# Side-chain requirements of an antibody interface with an AraC/XylS-type domain

A surface that mixes exposed hydrocarbon with charged groups poses a double problem for a binder, which must cover the nonpolar patches without stripping water from charges it cannot compensate. The site studied here, formed by helices and adjoining loops, was of this kind. It belonged to an HTH AraC/XylS-type domain-containing protein from *Sphingobacterium cellulitidis*, and the sequence used may represent only one domain. All structures and binding outcomes described below were computed, and none was measured.

Target sequence: MKNISPNTKQEIVEKIQAWKKKKSYLRSDYSLNAFCGEIGYNYKYLSFIINQEFNCDFPTFINNLRFLNMIEIVDALEENQFYKLEAVAKASGFSTYAKFAHFIRTNMGLSPKDYFLIRKKTKFLISLGSLP

Starting antibody Fv: VH: QVQLQQSDAELVKPGASVKISCKASGYIFMNVPMHWAKQKPEQGLEWIGYIITDNGETKYNEKFKGKATLTADKSSSTAYMQLNSLTSEDSAVYFCKREHDAHWGQGTTLTVSS VL: DIQMTQSPASLSVSVGETVTITCRASENIKKYLAWYQQKQGKSPQLLVYAADNLLDGVPSRFSGSGSGTQYSLKINSLQSEDFGSYYCQHLDEYTWTFGGGTRLEIK

Here is the predicted structure of the unmutated complex.
């Protein structure tokens, strides 16, 4: 897959933005086949576009969206509000805590506990508005 | 695997400008702001500023306004810092660092020499 | 702007000794403080966040403490790999301020 017209690329990006608003990725069983069906392009085509435009593969692309949903949930909580990180991860589409923990350690270099506690205690900025 | 790869060391003359790069991989670049810091051997670490990689908005330490300009290129997942009107006081190691975690770039050594 | 005063600037100690490094903030920073270790030629590495939370994987001989304007990093039973530089950092929503650093050297 080496040639995709600028118009086709733009169409796909627009469809991804509309698809993102549905938050279908919060389902833990969400698949590449379902994604292809919703966007209207085949697996090789969409996988190439995701790799080219976002520098990641489909599982990473989906898990980043799930992770950002967790950020949104945790950031909306008050500082002393009780929550279980496993429950928020499950609500965000991670099928097991182990898969979520592996994602965080691989992509953030921190344990899940440390990452979310550091984030909560430092109140760092995050951009949520331009997810691919 | 998340990686922040900075450009190579630079040797430049006073009065010149330099542009240091920080290429990100292993995550979605637009989702995480990028910070920059300066380290002189005897002065420690100084925060320069950040860029919100999604929309290009920046905030600078007042000390570095006019000296540093932060930009980002989403298509290449690369953050940049341009340093202008270089003097020997700008000789340092410069780091990029993602906001949310422990990931730092490896550092870029800048030497300003006449 | 908040200023961070770190002391001592350098310290010569032997393996096995206990070391305490301090940071004083110009105003109450509510434990929004981190500690970093930096080996020569390497980038800083986080040890402690929120004043007293030890990062997973950091040896238990490290500990952070403090509140208000006064914070400390303690290293019990110093090991040879602990030599290097240490920095405190105040973190808030929009700005970062580092302490001046402490060089920890073999006596």
């Amino acid at each position: 897959m080496k040639n995709i017209s600028p118009n086709t690329k733009q169409e796909i990006v627009e469809k991804i933005q509309a698809w993102k608003k549905k938050k279908s990725y919060l389902r833990s069983d969400y698949s590449l086949n379902a994604f292809c069906g919703e966007i209207g392009y085949n697996y090789k085509y969409l996988s190439f576009i995701i790799n080219q435009e976002f520098n990641c593969d489909f599982p990473t692309f989906i898990n980043n969206l799930r992770f950002l949903n967790m950020i949104e949930i945790v950031d909306a909580l008050e500082e002393n509000q009780f929550y279980k990180l496993e429950a928020v991860a499950k609500a965000s589409g991670f099928s097991t805590y182990a898969k979520f923990a592996h994602f965080i350690r691989t992509n953030m270099g921190l344990s899940p506990k440390d990452y979310f506690l550091i984030r909560k205690k430092t109140k760092f900025l995050i951009s949520l508005g331009s997810l691919p | 695997q998340v990686q922040l790869q900075q450009s190579d060391a630079e040797l430049v003359k006073p009065g010149a400008s330099v542009k240091i790069s920080c290429k990100a991989s292993g995550y979605i670049f637009m989702n995480v702001p990028m910070h920059w810091a300066k380290q002189k051997p005897e002065q420690g670490l100084e925060w320069i500023g950040y860029i919100i990689t999604d929309n290009g908005e920046t905030k600078y330490n007042e000390k570095f306004k006019g000296k540093a300009t932060l930009t980002a290129d989403k298509s290449s997942s690369t953050a940049y810092m341009q340093l202008n009107s270089l003097t020997s006081e700008d000789s340092a190691v410069y780091f990029c660092k993602r906001e949310h975690d422990a990931h730092w770039g490896q550092g870029t050594t800048l030497t300003v020499s006449s | 702007d908040i200023q961070m005063t770190q002391s001592p600037a350098s310290l010569s100690v032997s393996v096995g000794e206990t070391v305490t490094i301090t940071c004083r903030a110009s105003e109450n920073i509510k434990k929004y403080l981190a500690w970093y270790q930096q080996k020569q030629g390497k980038s800083p590495q986080l040890l402690v966040y929120a004043a007293d939370n030890l990062l997973d994987g950091v040896p238990s001989r490290f500990s952070g403490s403090g509140s208000g304007t006064q914070y400390s990093l303690k290293i019990n039973s110093l090991q040879s790999e602990d030599f290097g530089s240490y920095y405190c950092q105040h973190l808030d929503e929009y700005t970062w301020t580092f302490g001046g650093g402490t060089r920890l050297e073999i006596k």

Residues were numbered sequentially along each chain, rather than by an antibody convention. Each variant was made from, and compared with, the best design up to that point, called the parent.

## The loops facing target Leu125

The light-chain replacement Y94F left predicted binding essentially unchanged. In CDR-L3, Tyr94 had packed against target Leu125, whereas phenylalanine only grazed that residue. Neither the hydroxyl group nor close packing here appeared to contribute much, and the starting design remained the parent.

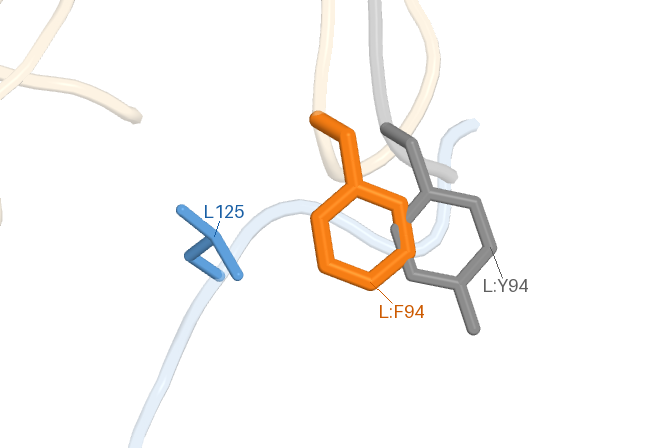
Light-chain Y94F beside target Leu125, with the old side chain in gray, the new one in orange and target residues in blue. Dashes in these pictures mark polar contacts in a single prediction; the text follows the consensus of the predictions, so the two can differ.

Heavy-chain Y50K, in CDR-H2, also ranked level with the parent and was not adopted. Tyr50 had rested on target Leu125, but lysine found no stable partner, and heavy-chain Glu99 lost its packing on the same leucine. Elsewhere, heavy-chain Ile28 gained packing on target Cys56, and heavy-chain Asn31 formed a hydrogen bond to target Asn64. These gains may have offset the losses, or the leucine may simply have offered little.

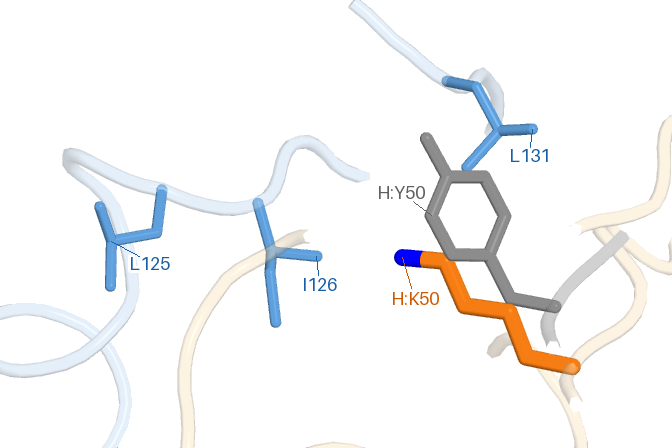
Heavy-chain Y50K with target Leu125, Ile126 and Leu131.

With light-chain Y94G, predicted binding was stronger, and this variant became the parent. Glycine gave up the tyrosine's packing and made only marginal contact with target Leu125, so the contacts did not explain the gain. Since phenylalanine had loosened the same contact without benefit, the advantage plausibly came from removing the ring altogether or from the backbone freedom that glycine allows.

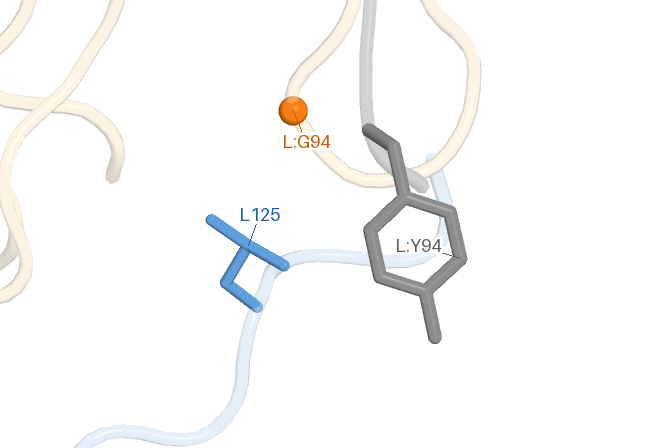
Light-chain Y94G near target Leu125, with the old binder superimposed on the new pose.

## CDR-H3 and the light-chain face

Heavy-chain A102N made no appreciable difference to the ranking. In the new parent, this CDR-H3 alanine only brushed target Leu110, and asparagine made similarly faint contact with target Gly109. The added amide found no hydrogen-bonding partner on the target, and alanine was kept.

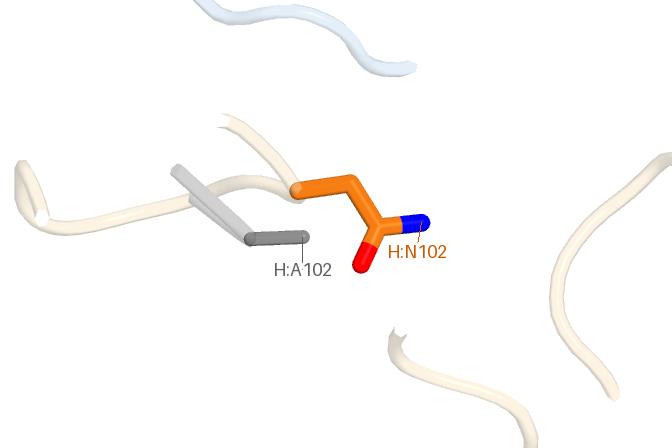
Heavy-chain A102N, with no target residue near enough to be shown.

Predicted binding was likewise unchanged by light-chain L54S, which was set aside. Both leucine and serine lay at the very edge of contact with target Asp114. This CDR-L2 side chain seemed peripheral enough to become small and polar at no cost.

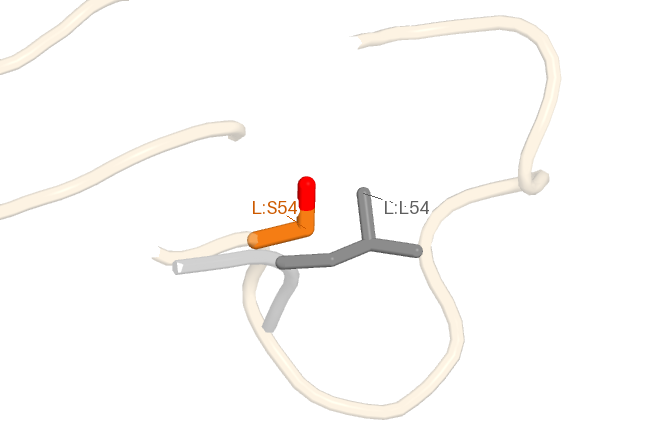
Light-chain L54S, with no target residue within drawing distance.

Light-chain Y49S ranked lower and was discarded. Although it belonged to the framework, Tyr49 had hydrogen-bonded to target Asp114 and packed against Asp114, Leu117 and Ile118 on a target helix. Tyrosine suited this patch because its ring could cover the aliphatic side chains while its hydroxyl served the carboxylate. Serine retained a hydroxyl but lacked both reach and nonpolar surface, which probably explained the decline. The variant could not be placed on the target with confidence, however, so its own contacts remained unknown.

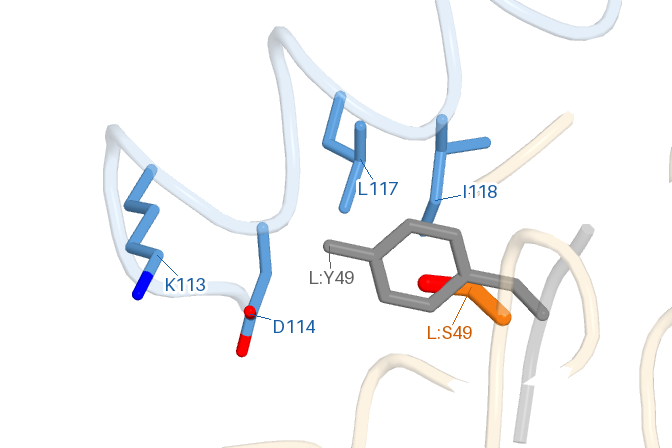
Light-chain Y49S with target Lys113, Asp114, Leu117 and Ile118.

Predicted binding was weaker with light-chain L54Y, so leucine stayed. The tyrosine held no consistent contact with the target, where leucine had at least grazed Asp114. Its light-chain neighbours Leu55 and Asp56 lost their packing on target Asp114 and Ser111, respectively, and the hydrogen bond from heavy-chain Ser77 to target Asn55 disappeared. Given that serine had been tolerated, the bulky ring may have displaced CDR-L2 and shifted the binder as a whole.

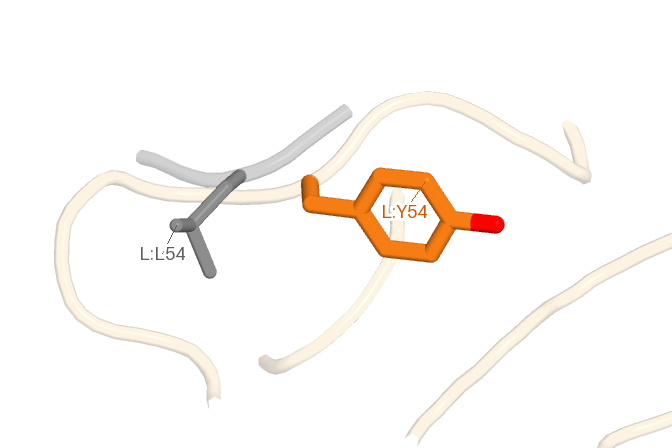
Light-chain L54Y, with no target residue close enough to appear.

The light-chain L91I variant ranked about the same as the parent and was not carried forward. Isoleucine at this CDR-L3 position packed on target Thr122, which leucine had scarcely reached, but light-chain Tyr32 lost its own packing on that threonine. One nonpolar contact had apparently been exchanged for another.

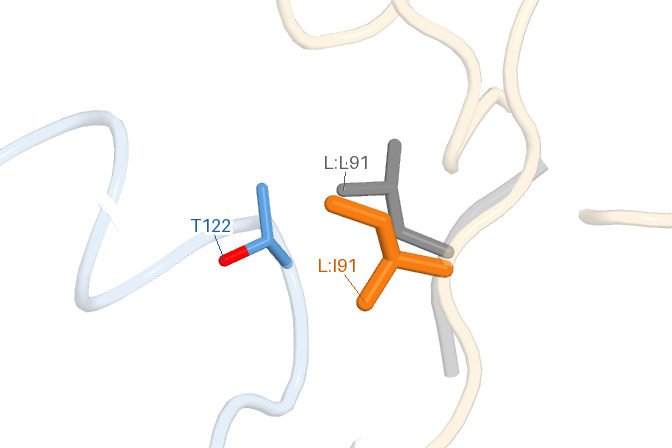
Light-chain L91I beside target Thr122.

Light-chain Y49E weakened predicted binding and was rejected. No reliable pose emerged to show what became of the tyrosine's contacts with target Asp114, Leu117 and Ile118. Glutamate would cover the aliphatic pair poorly and might be repelled by the aspartate. Because uncharged serine had also ranked lower, loss of the phenolic ring was the simplest common explanation.

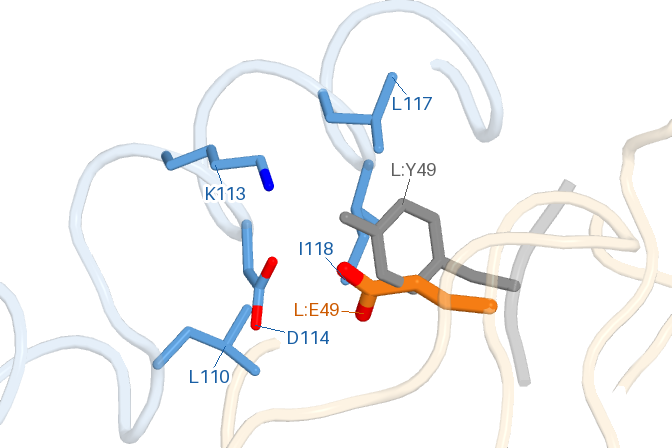
Light-chain Y49E with target Leu110, Lys113, Asp114, Leu117 and Ile118.

Light-chain Y32P, in CDR-L1, left the ranking much as it was, and the parent stood. Tyr32 had lain across target Lys121, Thr122 and Lys123. Proline still packed on Lys121 and Thr122 but no longer reached Lys123, which also lost contact with light-chain Glu93. A compact nonpolar ring seemed sufficient here, perhaps because packing against a mobile lysine is worth little.

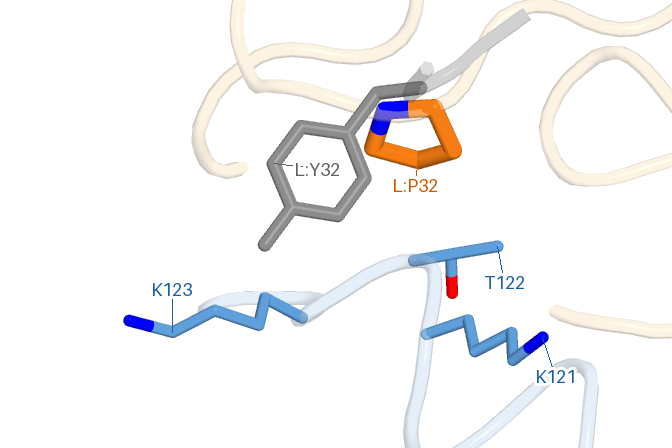
Light-chain Y32P with target Lys121, Thr122 and Lys123.

Predicted binding held steady with heavy-chain H100M, and histidine was retained. This CDR-H3 residue had packed on target Tyr115 and Phe124 and hydrogen-bonded to Tyr115 and the backbone of Leu125. Methionine gave up those bonds and packed on target Arg119 and Phe124. Interfacial hydrogen bonds must repay the loss of bonds to water, which may be why a flexible nonpolar side chain served equally well.

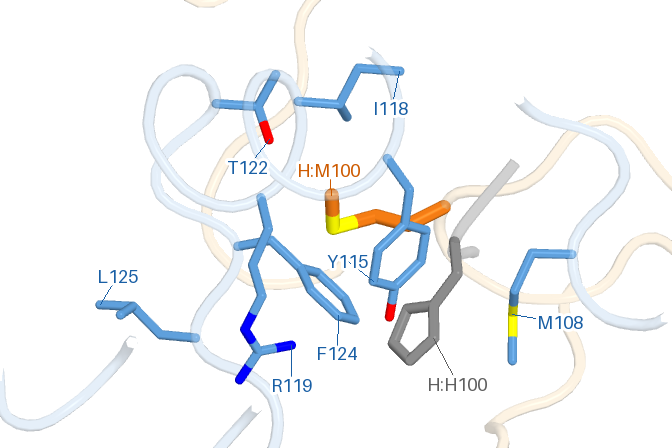
Heavy-chain H100M among target residues including Tyr115, Arg119, Phe124 and Leu125.

## CDR-H1 and the central loops

The heavy-chain replacement F29L ranked higher and was carried forward. Phe29 in CDR-H1 had made no sustained target contact, whereas leucine packed against target Phe67 and Met108. Heavy-chain Ala102 also gained a backbone-to-backbone hydrogen bond with target Met108 and packing on Gly109, while heavy-chain Arg98 lost its bond to the backbone of target Asn107. The smaller, branched side chain probably let the heavy chain settle more favorably against this nonpolar region.

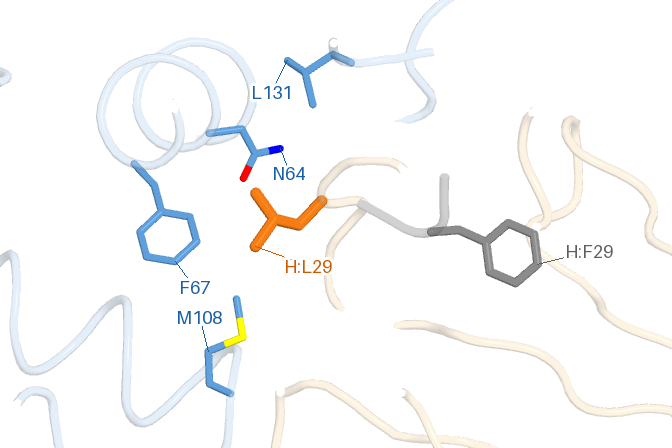
Heavy-chain F29L with target Asn64, Phe67, Met108 and Leu131, the old binder being overlaid on the new pose.

Combining heavy-chain M30F, P33I and D101S gave stronger predicted binding, and the variant became the parent. Met30 had packed on target Phe67 and Leu68, whereas phenylalanine spanned Asn64, Leu68 and Leu131. Pro33 had packed on target Leu125, whereas isoleucine engaged the flanking Phe124 and Ile126. Ser101 kept the aspartate's packing on target Met108 without placing a charge beside it.

Other heavy-chain contacts moved as well. Tyr27 gained packing on target Cys56 and Thr60, Tyr50 shifted from target Leu125 to Phe124, and Glu99 lost both its packing and its hydrogen bond at Leu125. Better coverage of nonpolar surface and removal of a charge were both plausible causes of the gain, but no replacement was tested alone, so none could be credited individually.

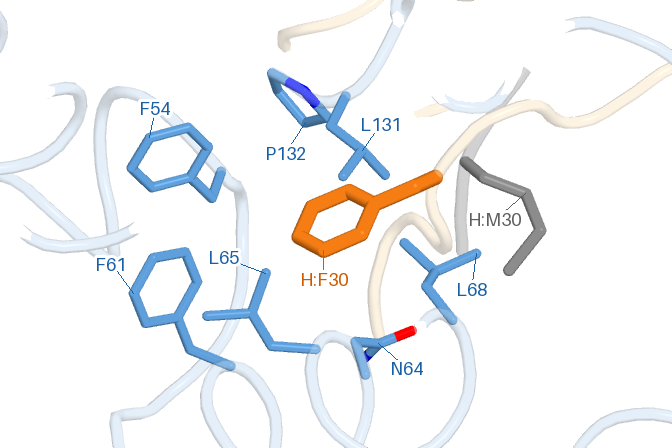
Heavy-chain M30F with target residues including Asn64, Leu68 and Leu131.

A variant carrying heavy-chain A102N with light-chain D92F and E93G ranked lower and was dropped. Asn102 preserved the alanine's backbone bond to target Met108 and its packing on Gly109 and Leu110. In CDR-L3, Phe92 packed on target Lys123, where aspartate had lacked a steady contact, while Gly93 exchanged the glutamate's packing on Lys123 for a backbone-to-backbone bond with target Thr122. Heavy-chain Tyr27 and His100 lost packing on target Cys56 and Tyr115, respectively.

Removing acidic residues near a lysine-rich stretch, or loosening the loop with a glycine next to Gly94, could have been costly. A102N had been neutral alone, but in an earlier parent, so the cause remained unassigned.

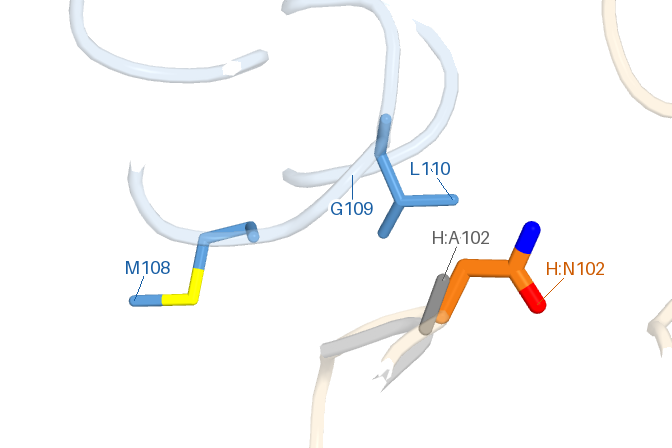
Heavy-chain A102N beside target Met108, Gly109 and Leu110.

Heavy-chain Y50F produced no clear change in predicted binding, and tyrosine was kept. Both rings packed on target Phe124, suggesting that the hydroxyl was dispensable.

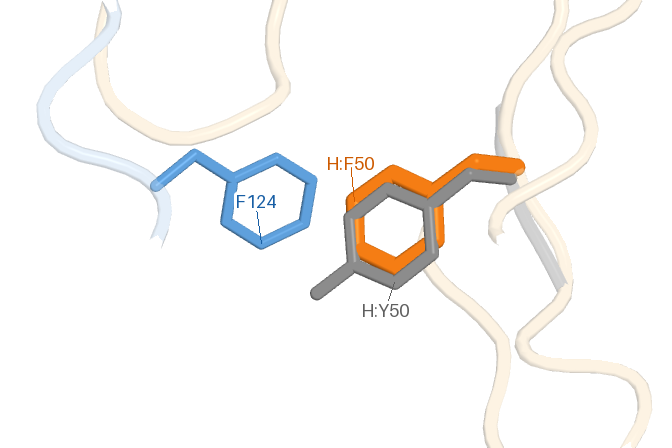
Heavy-chain Y50F beside target Phe124.

## The resulting interface

The best design carried light-chain Y94G and heavy-chain F29L, M30F, P33I and D101S. It ranked far above the starting design, although its predicted interface was only moderately confident.

Final sequence: VH: QVQLQQSDAELVKPGASVKISCKASGYILFNVIMHWAKQKPEQGLEWIGYIITDNGETKYNEKFKGKATLTADKSSSTAYMQLNSLTSEDSAVYFCKREHSAHWGQGTTLTVSS VL: DIQMTQSPASLSVSVGETVTITCRASENIKKYLAWYQQKQGKSPQLLVYAADNLLDGVPSRFSGSGSGTQYSLKINSLQSEDFGSYYCQHLDEGTWTFGGGTRLEIK

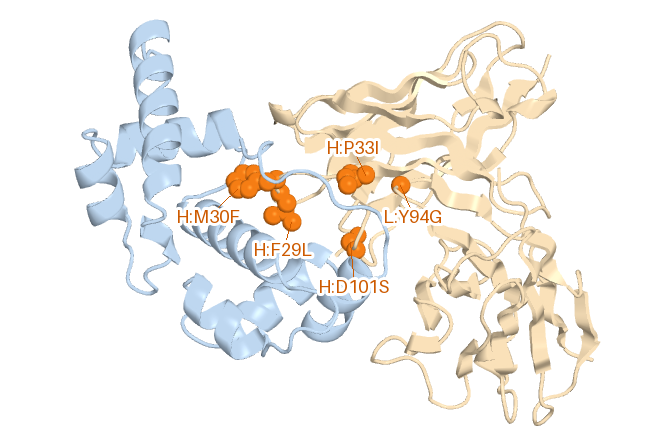
The whole final complex, with the target in pale blue, the binder in pale orange and side chains that differ from the start as orange spheres.

The predictions favored nonpolar side chains in CDR-H1. Heavy-chain Leu29 ended against target Asn64 and, as parts of a jointly tested set, Phe30 covered target Leu68 and Leu131, Ile33 covered Phe124 and Ile126, and uncharged Ser101 in CDR-H3 lay against Met108. Heavy-chain position 102 contributed a backbone bond to target Met108, for which alanine sufficed, while heavy-chain positions 50 and 100 tolerated varied chemistry.

On the light chain, the predictions favored tyrosine at position 49, with its ring on target Leu117 and Ile118 and its hydroxyl at Asp114, and glycine over an aromatic residue at position 94. Beside Tyr49, light-chain Leu55 packed on target Leu110 and Asp56 formed a salt bridge with target Lys113, though neither was varied. The changes to avoid were a small polar or acidic residue at light-chain 49, a bulky ring at light-chain 54, and the combination of heavy-chain A102N with light-chain D92F and E93G.